Designing a minibinder against a CopG family protein from Rhodococcus koreensis

The chemical problem at this site is how to cover a helical surface where acidic side chains lie among aromatic ones. Carboxylates are costly to bury without a polar partner, while the neighbouring rings offer surface for nonpolar contact. The target is a ribbon-helix-helix protein of the CopG family from Rhodococcus koreensis, possibly just one domain of it. All structures and binding effects here come from a predictive model, and none is a laboratory measurement.

Target sequence: MSWGDGCAHALDALAGRLDSDRAELIRLAARQLLANWRDLDQAVTEGIYRGDANRDLLIARNTRRRQTAAANRATHPPAARRAPSPQGNPFGKRHVFRFDEDTKRRLEELADEYGPRRMSALLRVGIRRLIENPAADEALAQARRVAAPPRTARVDVALDDERDCPGSG

Starting binder sequence: SGLTEEQLRQFEEFARDFARRNRRYSMIYRFFEDVLEEFQRKYGYRLTGLDRYRMYRIALRVFREFQ

Folding the sequences together gives this model.
Amino acid sequence: MSWGDGCAHALDALAGRLDSDRAELIRLAARQLLANWRDLDQAVTEGIYRGDANRDLLIARNTRRRQTAAANRATHPPAARRAPSPQGNPFGKRHVFRFDEDTKRRLEELADEYGPRRMSALLRVGIRRLIENPAADEALAQARRVAAPPRTARVDVALDDERDCPGSG
Amino acid sequence: SGLTEEQLRQFEEFARDFARRNRRYSMIYRFFEDVLEEFQRKYGYRLTGLDRYRMYRIALRVFREFQ
């Protein structure tokens, strides 16, 4: 599975194509995720361990950059030292989405199989599969025909994760 | 640094033996985590993220064989 530039950008593109929005599409992705979770176990696990491999590549690239920057400092006095890493969230912006209570409970139960804080990773897999689904428009149309239960549950989601972006290698 | 091809083969045989000795798993994630934990308890190799990914691919193949 490839995550590309991240789920937020790709989700917005899909929303434009289907005349939808993020919230509607993430709920659809969750529905399909829960219906097909056995297919997604491999995809989630693949994403976790591919991310570990990509982290090593990013570390190696950053080490080389630091070595080059150190060599260059001898010829360019620093005007100001850069602060430690920016105070921003390294995993990107978090968003709140609303689900019905049963869907949130089922998502939490499934995510717990992969350990703490895996809800975002699970939903990102679901979103990616929806983006790649050639029948996503038919699935959306079908979902729109069904009455929805009240959406009283909140889920915080990080739509992007730098570990899901493969390095140049 | 990283596992040799021989050590990866060693892991594959370990995973097959593990699968024969243990209950059937419904999830590749749990199967791999358990196999890896036992393998590291026995051998204690230092693993890179790339090593873990290669081992995951091997474990996935074994997992599918025992399903």
């Amino acid at each position: 599975m490839s995550w590309g530039d991240g789920c937020a950008h790709a989700l917005d593109a899909l929303a434009g194509r289907l005349d939808s929005d993020r919230a509607e599409l993430i709920r659809l992705a969750a529905r399909q995720l829960l219906a097909n979770w056995r297919d997604l176990d491999q995809a989630v696990t693949e994403g976790i361990y591919r991310g570990d491999a990509n982290r090593d590549l990013l570390i190696a690239r950053n080490t080389r950059r630091r070595q080059t920057a150190a060599a260059n400092r001898a010829t360019h006095p620093p005007a100001a030292r850069r602060a430690p890493s920016p105070q921003g969230n390294p995993f990107g912006k978090r968003h709140v989405f609303r689900f019905d209570e049963d869907t949130k409970r089922r998502l939490e139960e499934l995510a717990d199989e992969y350990g703490p804080r895996r809800m975002s990773a699970l939903l990102r897999v679901g979103i990616r599969r929806l983006i790649e689904n050639p029948a996503a428009d038919e699935a959306l149309a079908q979902a729109r025909r069904v009455a929805a239960p009240p959406r009283t549950a909140r889920v915080d989601v990080a739509l992007d994760d730098e570990r899901d972006c493969p390095g140049s290698g | 640094s990283g596992l040799t091809e021989e050590q990866l083969r060693q892991f594959e045989e370990f995973a097959r033996d593990f699968a024969r000795r243990n209950r059937r798993y419904s999830m590749i994630y749990r199967f791999f985590e358990d196999v890896l934990e036992e393998f590291q308890r026995k051998y204690g190799y230092r693993l890179t993220g790339l090593d873990r990914y290669r081992m995951y691919r091997i474990a996935l193949r074994v997992f599918r064989e025992f399903q």

The 67-residue binder meets the target through its second helix, the loop before it, and its third helix. Each candidate is made from, and compared with, the template, meaning the leading design at that point. Mutations always refer to the binder.

1. R30F/L50F/L60M lowers predicted affinity. In helix 3, the binder's Phe50 keeps the backbone hydrogen bond to target Asp56 and adds contact with target Ala53 and Leu57, while Met60 lies against target Gln42 as leucine did. In helix 2, Phe30 gives up a marginal contact with target Glu113, and its neighbour Tyr29 gains a backbone bond to target Asp41 but leaves target Tyr49 and Glu113. That disturbance may outweigh the added surface.

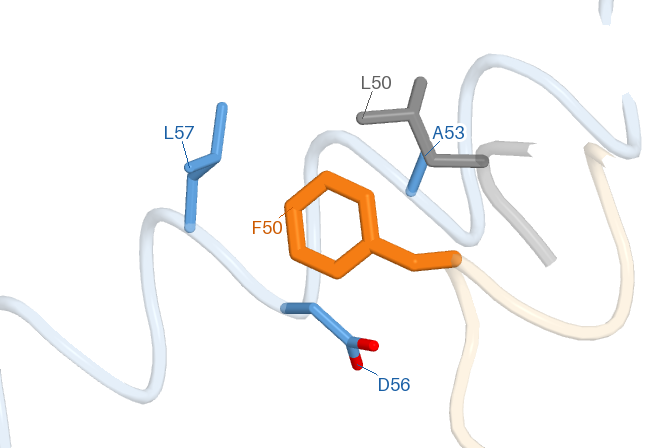
L50F beside target Ala53, Asp56 and Leu57, with the old side chain in gray, the new one in orange and target residues in blue. Here and below, any dashes link polar atoms that lie close in one sampled model; only those that persist from model to model count as bonds in the text.

2. T48S/R57Q is predicted to be harmless. Binder loop position 48 only grazes target Asp56 with either side chain. Glutamine at 57, in helix 3, forfeits the salt bridge to target Glu46, which suggests that this pair is dispensable, perhaps because binder Tyr53 and Tyr56 also serve that carboxylate.

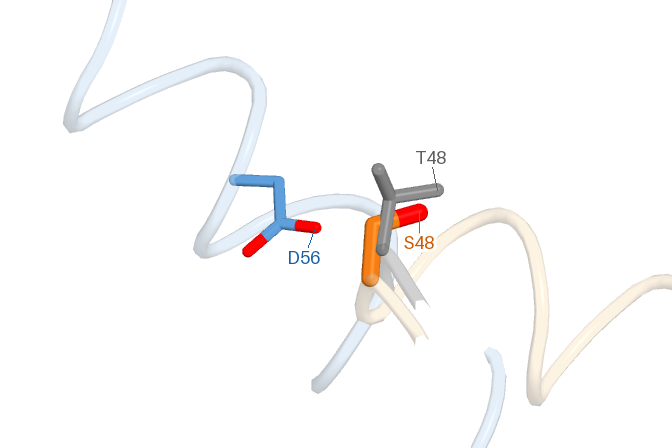
T48S near target Asp56.

3. M27K/T48S/R52M is predicted to bind worse. The binder's loop methionine lay against target Trp37, Asp41 and Tyr114; lysine stays by Asp41 and pairs with target Glu113, but abandons both rings. Met52 in helix 3 still touches target Tyr49 but cannot pair with target Asp52. Since T48S was tolerated before, the lost aromatic contact or lost ion pair is the likelier cause.

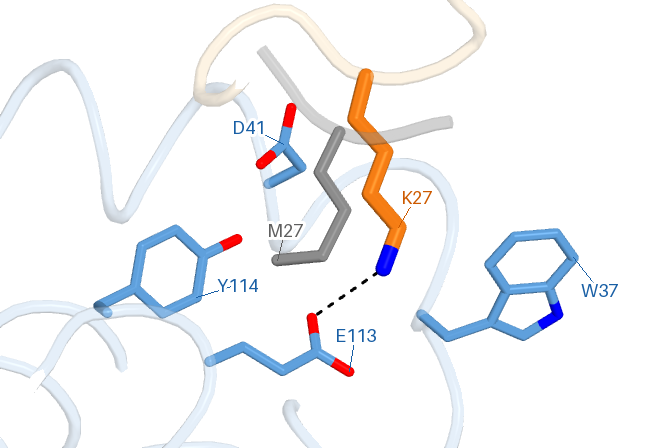
M27K with target Trp37, Asp41, Glu113 and Tyr114.

4. With R52E/L60F, predicted affinity decreases. The binder's salt bridge to target Asp52 becomes a close approach of two negative charges, presumably repulsive. Phe60 still meets target Gln42, but hydrogen bonds from binder Tyr56 to target Glu46 and binder Arg64 to target Gln42 disappear, so the bulkier ring may share the blame.

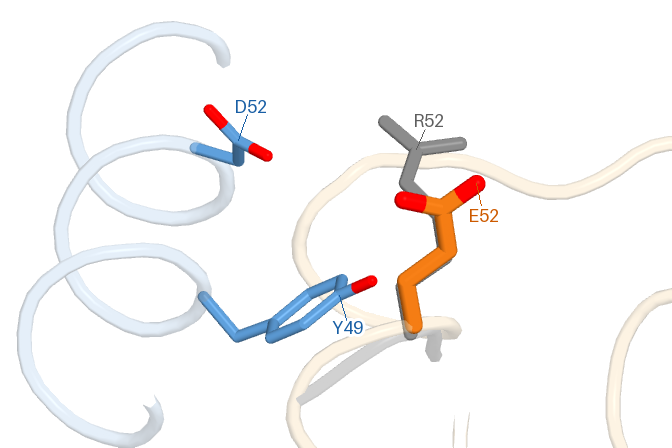
R52E beside target Tyr49 and Asp52.

5. E33D/Y53L/L60Q is far less likely to bind, by the model, which cannot place it reliably. In the template, binder Tyr53 of helix 3 hydrogen-bonds to target Glu46 and Arg50 and also rests against target Tyr49 and Ala53. Leucine offers neither hydroxyl nor ring. However, shortening binder Glu33, which bonds to target Tyr49, or making position 60 polar could also contribute.

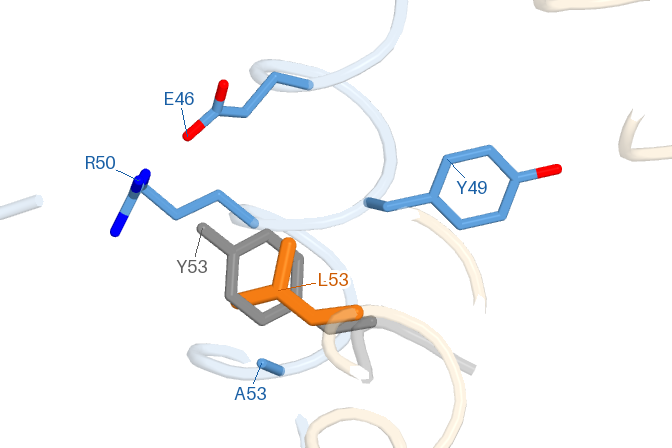
Y53L among target Glu46, Tyr49, Arg50 and Ala53.

6. S26T/Y29H leaves predicted affinity about unchanged. Binder loop position 26 loses only a faint contact. His29 keeps tyrosine's contacts with target Thr45, Glu113 and Tyr114, exchanging target Tyr49 for a hydrogen bond to target Asp41, and binder Arg30 now pairs with Glu113. Meanwhile binder Met27 leaves target Tyr114 and binder Arg52 loses its salt bridge, so gains and losses may cancel.

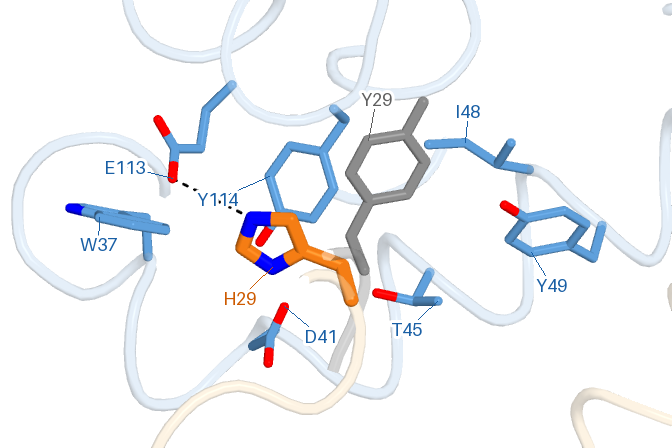
Y29H with target Asp41, Thr45, Tyr49, Glu113 and Tyr114.

7. R30L/R52W/Y53R is predicted to be very harmful, and no trustworthy complex emerges. The binder loses the arginine that paired with target Asp52, along with the Tyr53 ring, and Leu30 has no charge to offer target Glu113. Arginine at 53 might suit target Glu46, but would also lie near the positive target Arg50. Without a pose, this remains conjecture.

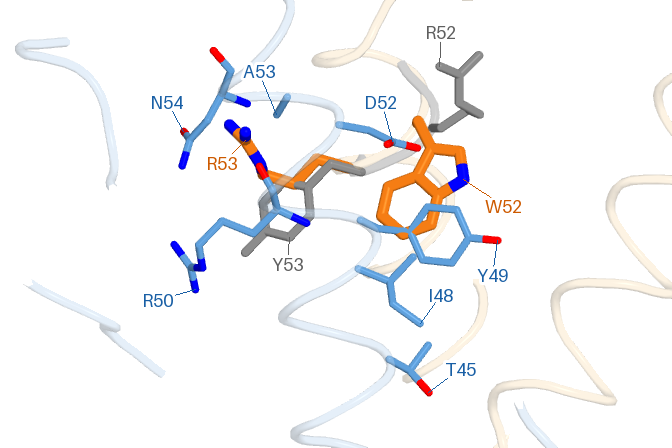
Y53R/R52W laid onto the template's pose, near target Tyr49, Arg50, Asp52 and Ala53.

8. M27L/Y29H/T48S increases predicted affinity and becomes the template. Binder Leu27 retains contact with target Trp37 and Asp41, though not Tyr114. His29 hydrogen-bonds to target Asp41 and to both the side chain and backbone of target Glu113, which also forms a salt bridge with binder Arg30. Ser48 stays peripheral, while binder Glu33 and Arg52 lose their polar links. Y29H and T48S each appeared in neutral candidates, so leucine may help seat the histidine between the acids, though no variant isolates that effect.

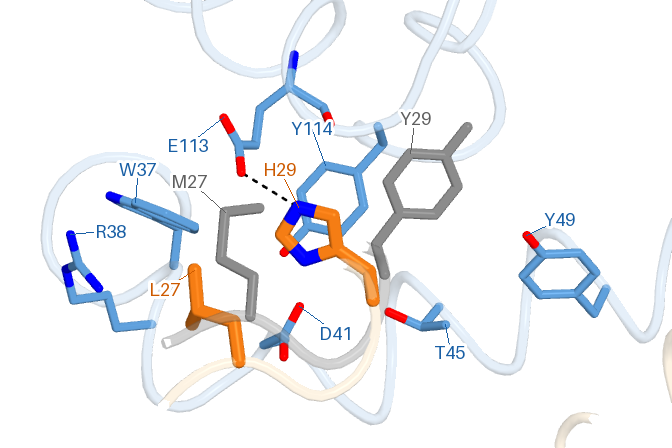
Y29H/M27L with target Trp37, Asp41, Thr45, Glu113 and Tyr114.

9. L27F/R30I sharply reduces predicted affinity. Binder Phe27 adds target Arg38 to its contacts, but Ile30 cannot form the salt bridge to target Glu113, and binder His29 loses a hydrogen bond to that residue too. Extra nonpolar surface appears to be poor compensation for a neglected carboxylate.

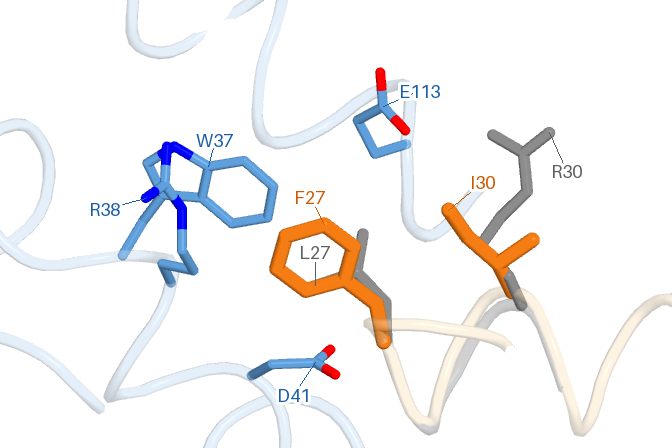
L27F/R30I with target Trp37, Arg38, Asp41 and Glu113.

10. The model rates R30H/G49Y/R52M less likely to bind. At the start of helix 3, the tyrosine replacing binder Gly49 keeps the backbone bond to target Asp56 and lies against that residue and target Asp52. Met52 makes firmer contact with target Tyr49 than arginine did. But His30 offers target Glu113 a hydrogen bond in place of a salt bridge, and binder His29 again loses a bond there, a plausible source of the decline.

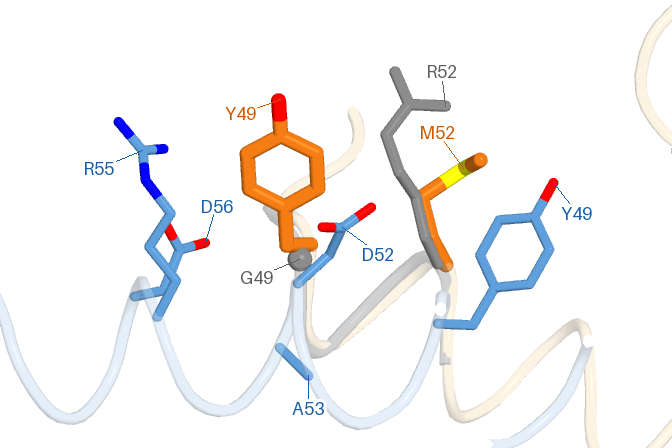
G49Y/R52M beside target Tyr49, Asp52, Ala53 and Asp56.

11. H29I/R52G/Y53R is predicted to bind far worse, with no dependable placement. Isoleucine cannot reproduce binder His29's hydrogen bonds to target Asp41 and Glu113. Binder Tyr53 is removed from its site by target Glu46 as well, and glycine at the now marginal position 52 may loosen helix 3. Their separate costs cannot be distinguished.

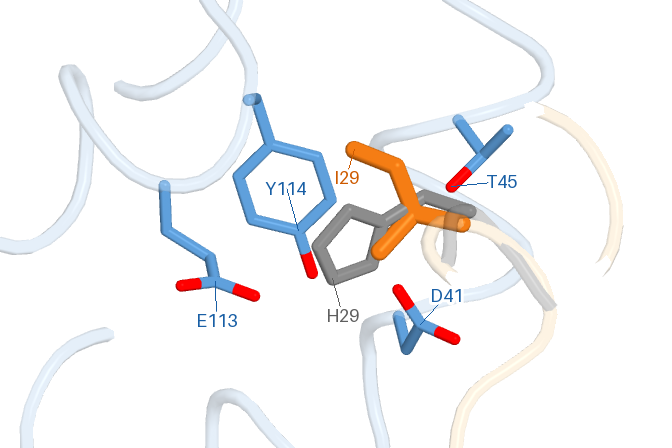
H29I laid onto the template's pose, near target Asp41, Thr45, Glu113 and Tyr114.

12. E33H/R64K is predicted to be helpful, and both mutations enter the template. Binder Glu33 only brushed target Tyr49 and Tyr114, and histidine makes no persistent contact. Lys64, late in helix 3, preserves arginine's hydrogen bond to target Gln42, while binder Leu27 gains contact with target Arg38. These small changes hardly explain the improvement, though removing a negative charge near an acidic surface may help.

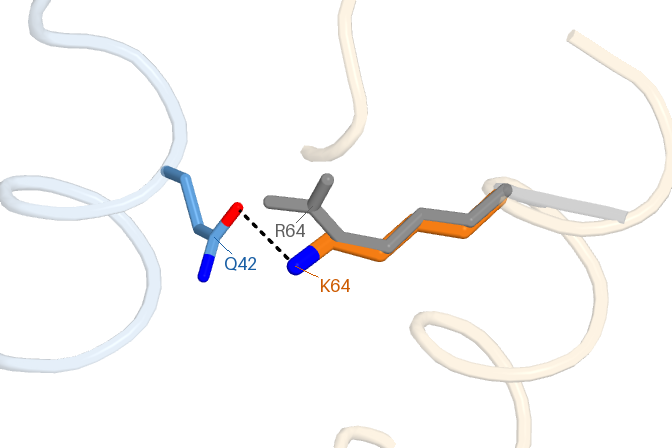
R64K beside target Gln42.

13. L8F/L50V/E65A has little effect on predicted affinity. Binder positions 8, in helix 1, and 65, in helix 3, stay clear of the target before and after. Val50 exchanges the backbone bond to target Asp56 for contact with target Ala53, apparently an even trade.

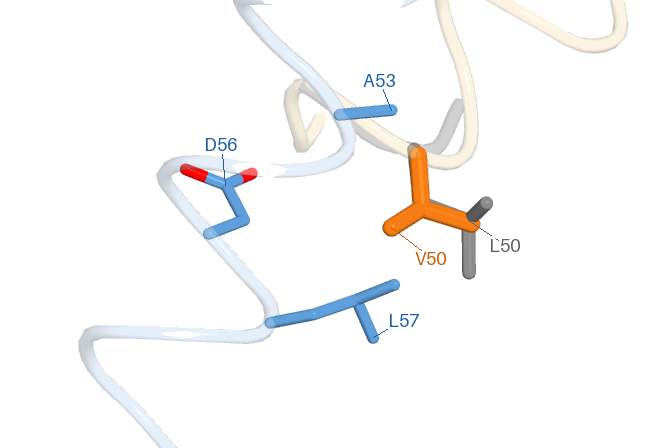
L50V near target Ala53, Asp56 and Leu57.

14. L27V/I28S makes binding much less likely in the model, which finds no convincing arrangement. Binder Leu27 covered target Trp37, Arg38 and Asp41, while Ile28, opening helix 2, lay against target Asp41 and Gln42 and bonded to Asp41 through its backbone. Shrinking both probably strips away the close fit supporting that bond.

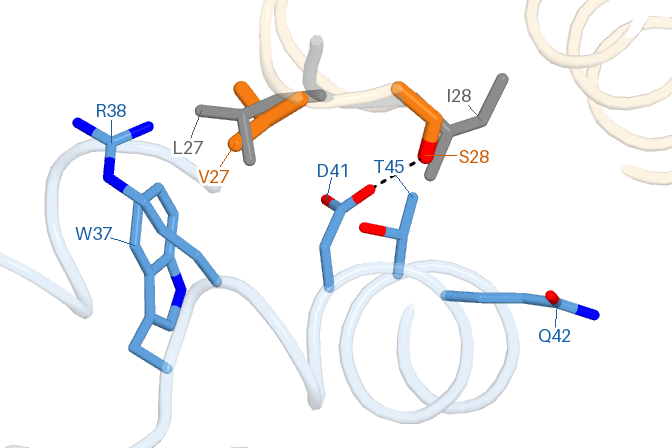
L27V/I28S with target Trp37, Arg38, Asp41, Gln42 and Thr45.

15. For R30I/L50E, predicted affinity falls. The binder again loses its salt bridge to target Glu113. Glu50 gives up the backbone bond to target Asp56, only skims target Ala53, and brings negative charge to an acidic region. Binder Tyr56 also bonds to the backbone of target Gln42 instead of to Glu46. The milder decline than in candidate 9 hints that Phe27 was costly there, although the templates differ.

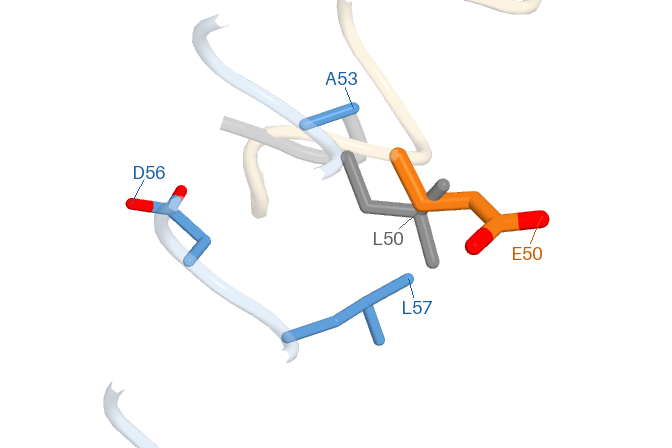
L50E near target Ala53, Asp56 and Leu57.

16. R30Y/K64N is predicted to be harmful. Binder Tyr30 hydrogen-bonds to target Glu113 but carries no charge, and Asn64, probably too short, loses target Gln42. Binder His29 gains contact with target Trp37 and Asp41, while binder Tyr53 draws away from target Glu46. As with His30, a neutral donor seems an incomplete substitute for arginine.

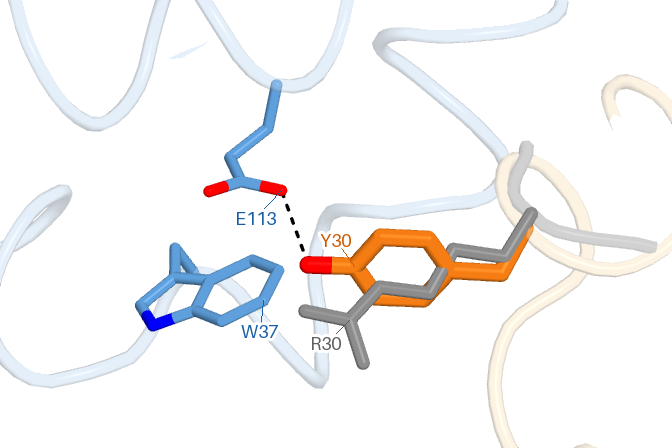
R30Y with target Trp37 and Glu113.

17. L27V/Y53R/L60M causes a large drop in predicted affinity, and the binder's position becomes uncertain. Valine shortens the side chain covering target Trp37, arginine displaces the ring between target Glu46 and Arg50, and methionine alters the contact with target Gln42. Each has appeared in an unfavorable candidate already, so none can be singled out.

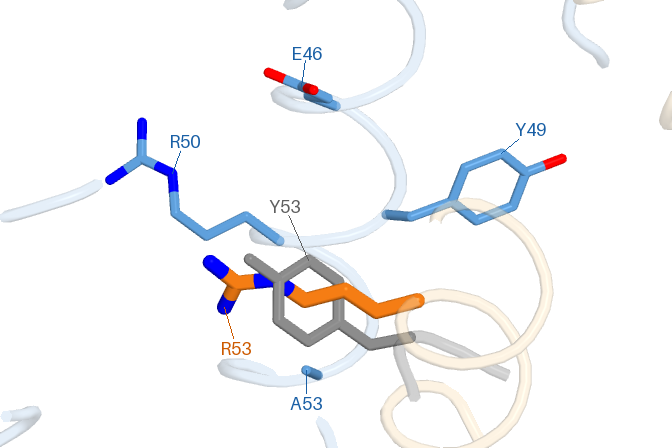
Y53R among target Glu46, Tyr49, Arg50 and Ala53.

18. S48N/Y53V/R57N is predicted to bind much worse. Binder Val53 touches only target Tyr49, giving up target Glu46, Arg50 and Ala53. Asn57 loses the salt bridge to Glu46, binder Tyr56 loses its hydrogen bond to it, and Asn48 remains peripheral. Since losing Arg57 was tolerated in candidate 2, the missing tyrosine and the wholesale desertion of target Glu46 are the likely explanation.

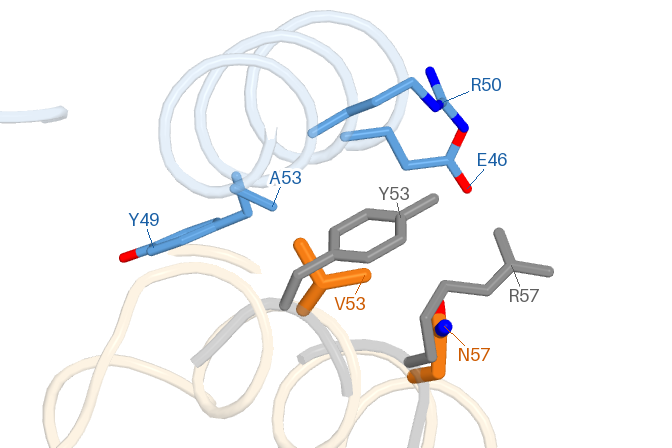
Y53V/R57N with target Glu46, Tyr49, Arg50 and Ala53.

19. L50V/R52T is predicted to be harmless but brings no gain, so the template stands. Binder Val50 trades the backbone bond to target Asp56 for contact with target Ala53 and Leu57. Thr52 settles against target Tyr49, which arginine only grazed. This end of helix 3 seems to accommodate modest uncharged side chains.

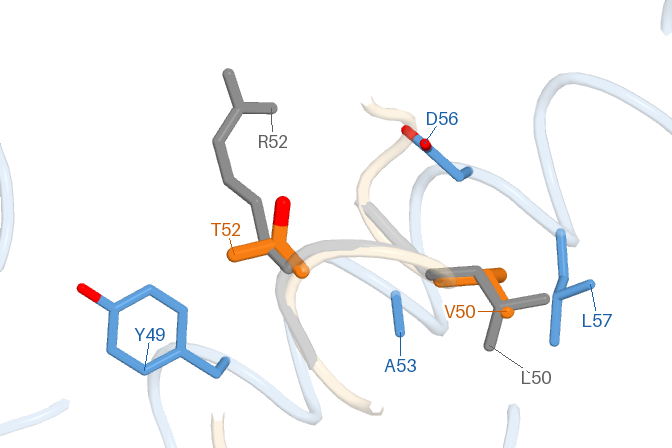
L50V/R52T with target Tyr49, Ala53, Asp56 and Leu57.

The best design overall is candidate 12, carrying M27L/Y29H/E33H/T48S/R64K. It is predicted to bind far better than the starting binder, and its interface is modelled with confidence.

Final binder sequence: SGLTEEQLRQFEEFARDFARRNRRYSLIHRFFHDVLEEFQRKYGYRLSGLDRYRMYRIALRVFKEFQ

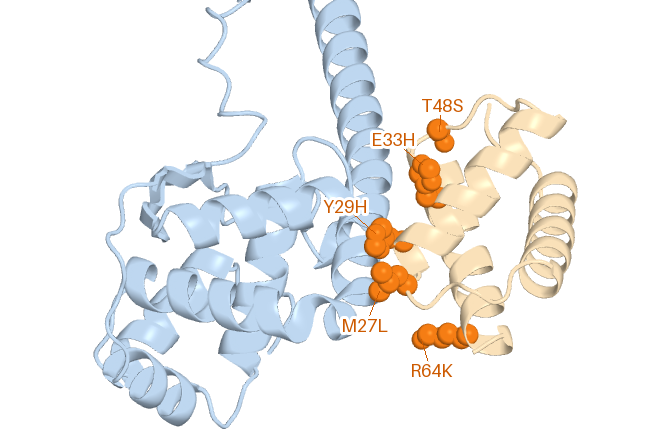
The final complex, with the target in pale blue, the binder in pale orange and side chains that differ from the start as orange spheres.

The predictions favor a binder that gives the target's carboxylates polar partners within a close-fitting surface, although every inference rests on combined mutations. Around helix 2, that means leucine at 27 against target Trp37, isoleucine at 28 with its backbone bonded to target Asp41, histidine at 29 bridging target Asp41 and Glu113, and arginine at 30 pairing with Glu113. Binder Phe32, never varied, covers target Tyr49.

On helix 3, the predictions favor tyrosine at 53, since every candidate replacing it fares far worse. It shares target Glu46 and Tyr49 with binder Tyr56, also never varied. Leucine at 60 and a long donor such as lysine at 64 serve target Gln42, while binder positions 48, 50, 52 and 57 allow some latitude. The changes to avoid, by the model, are shrinking 27 and 28 together, removing the charge at 30 or the ring at 53, and placing acids at 50 or 52 near the target's aspartates.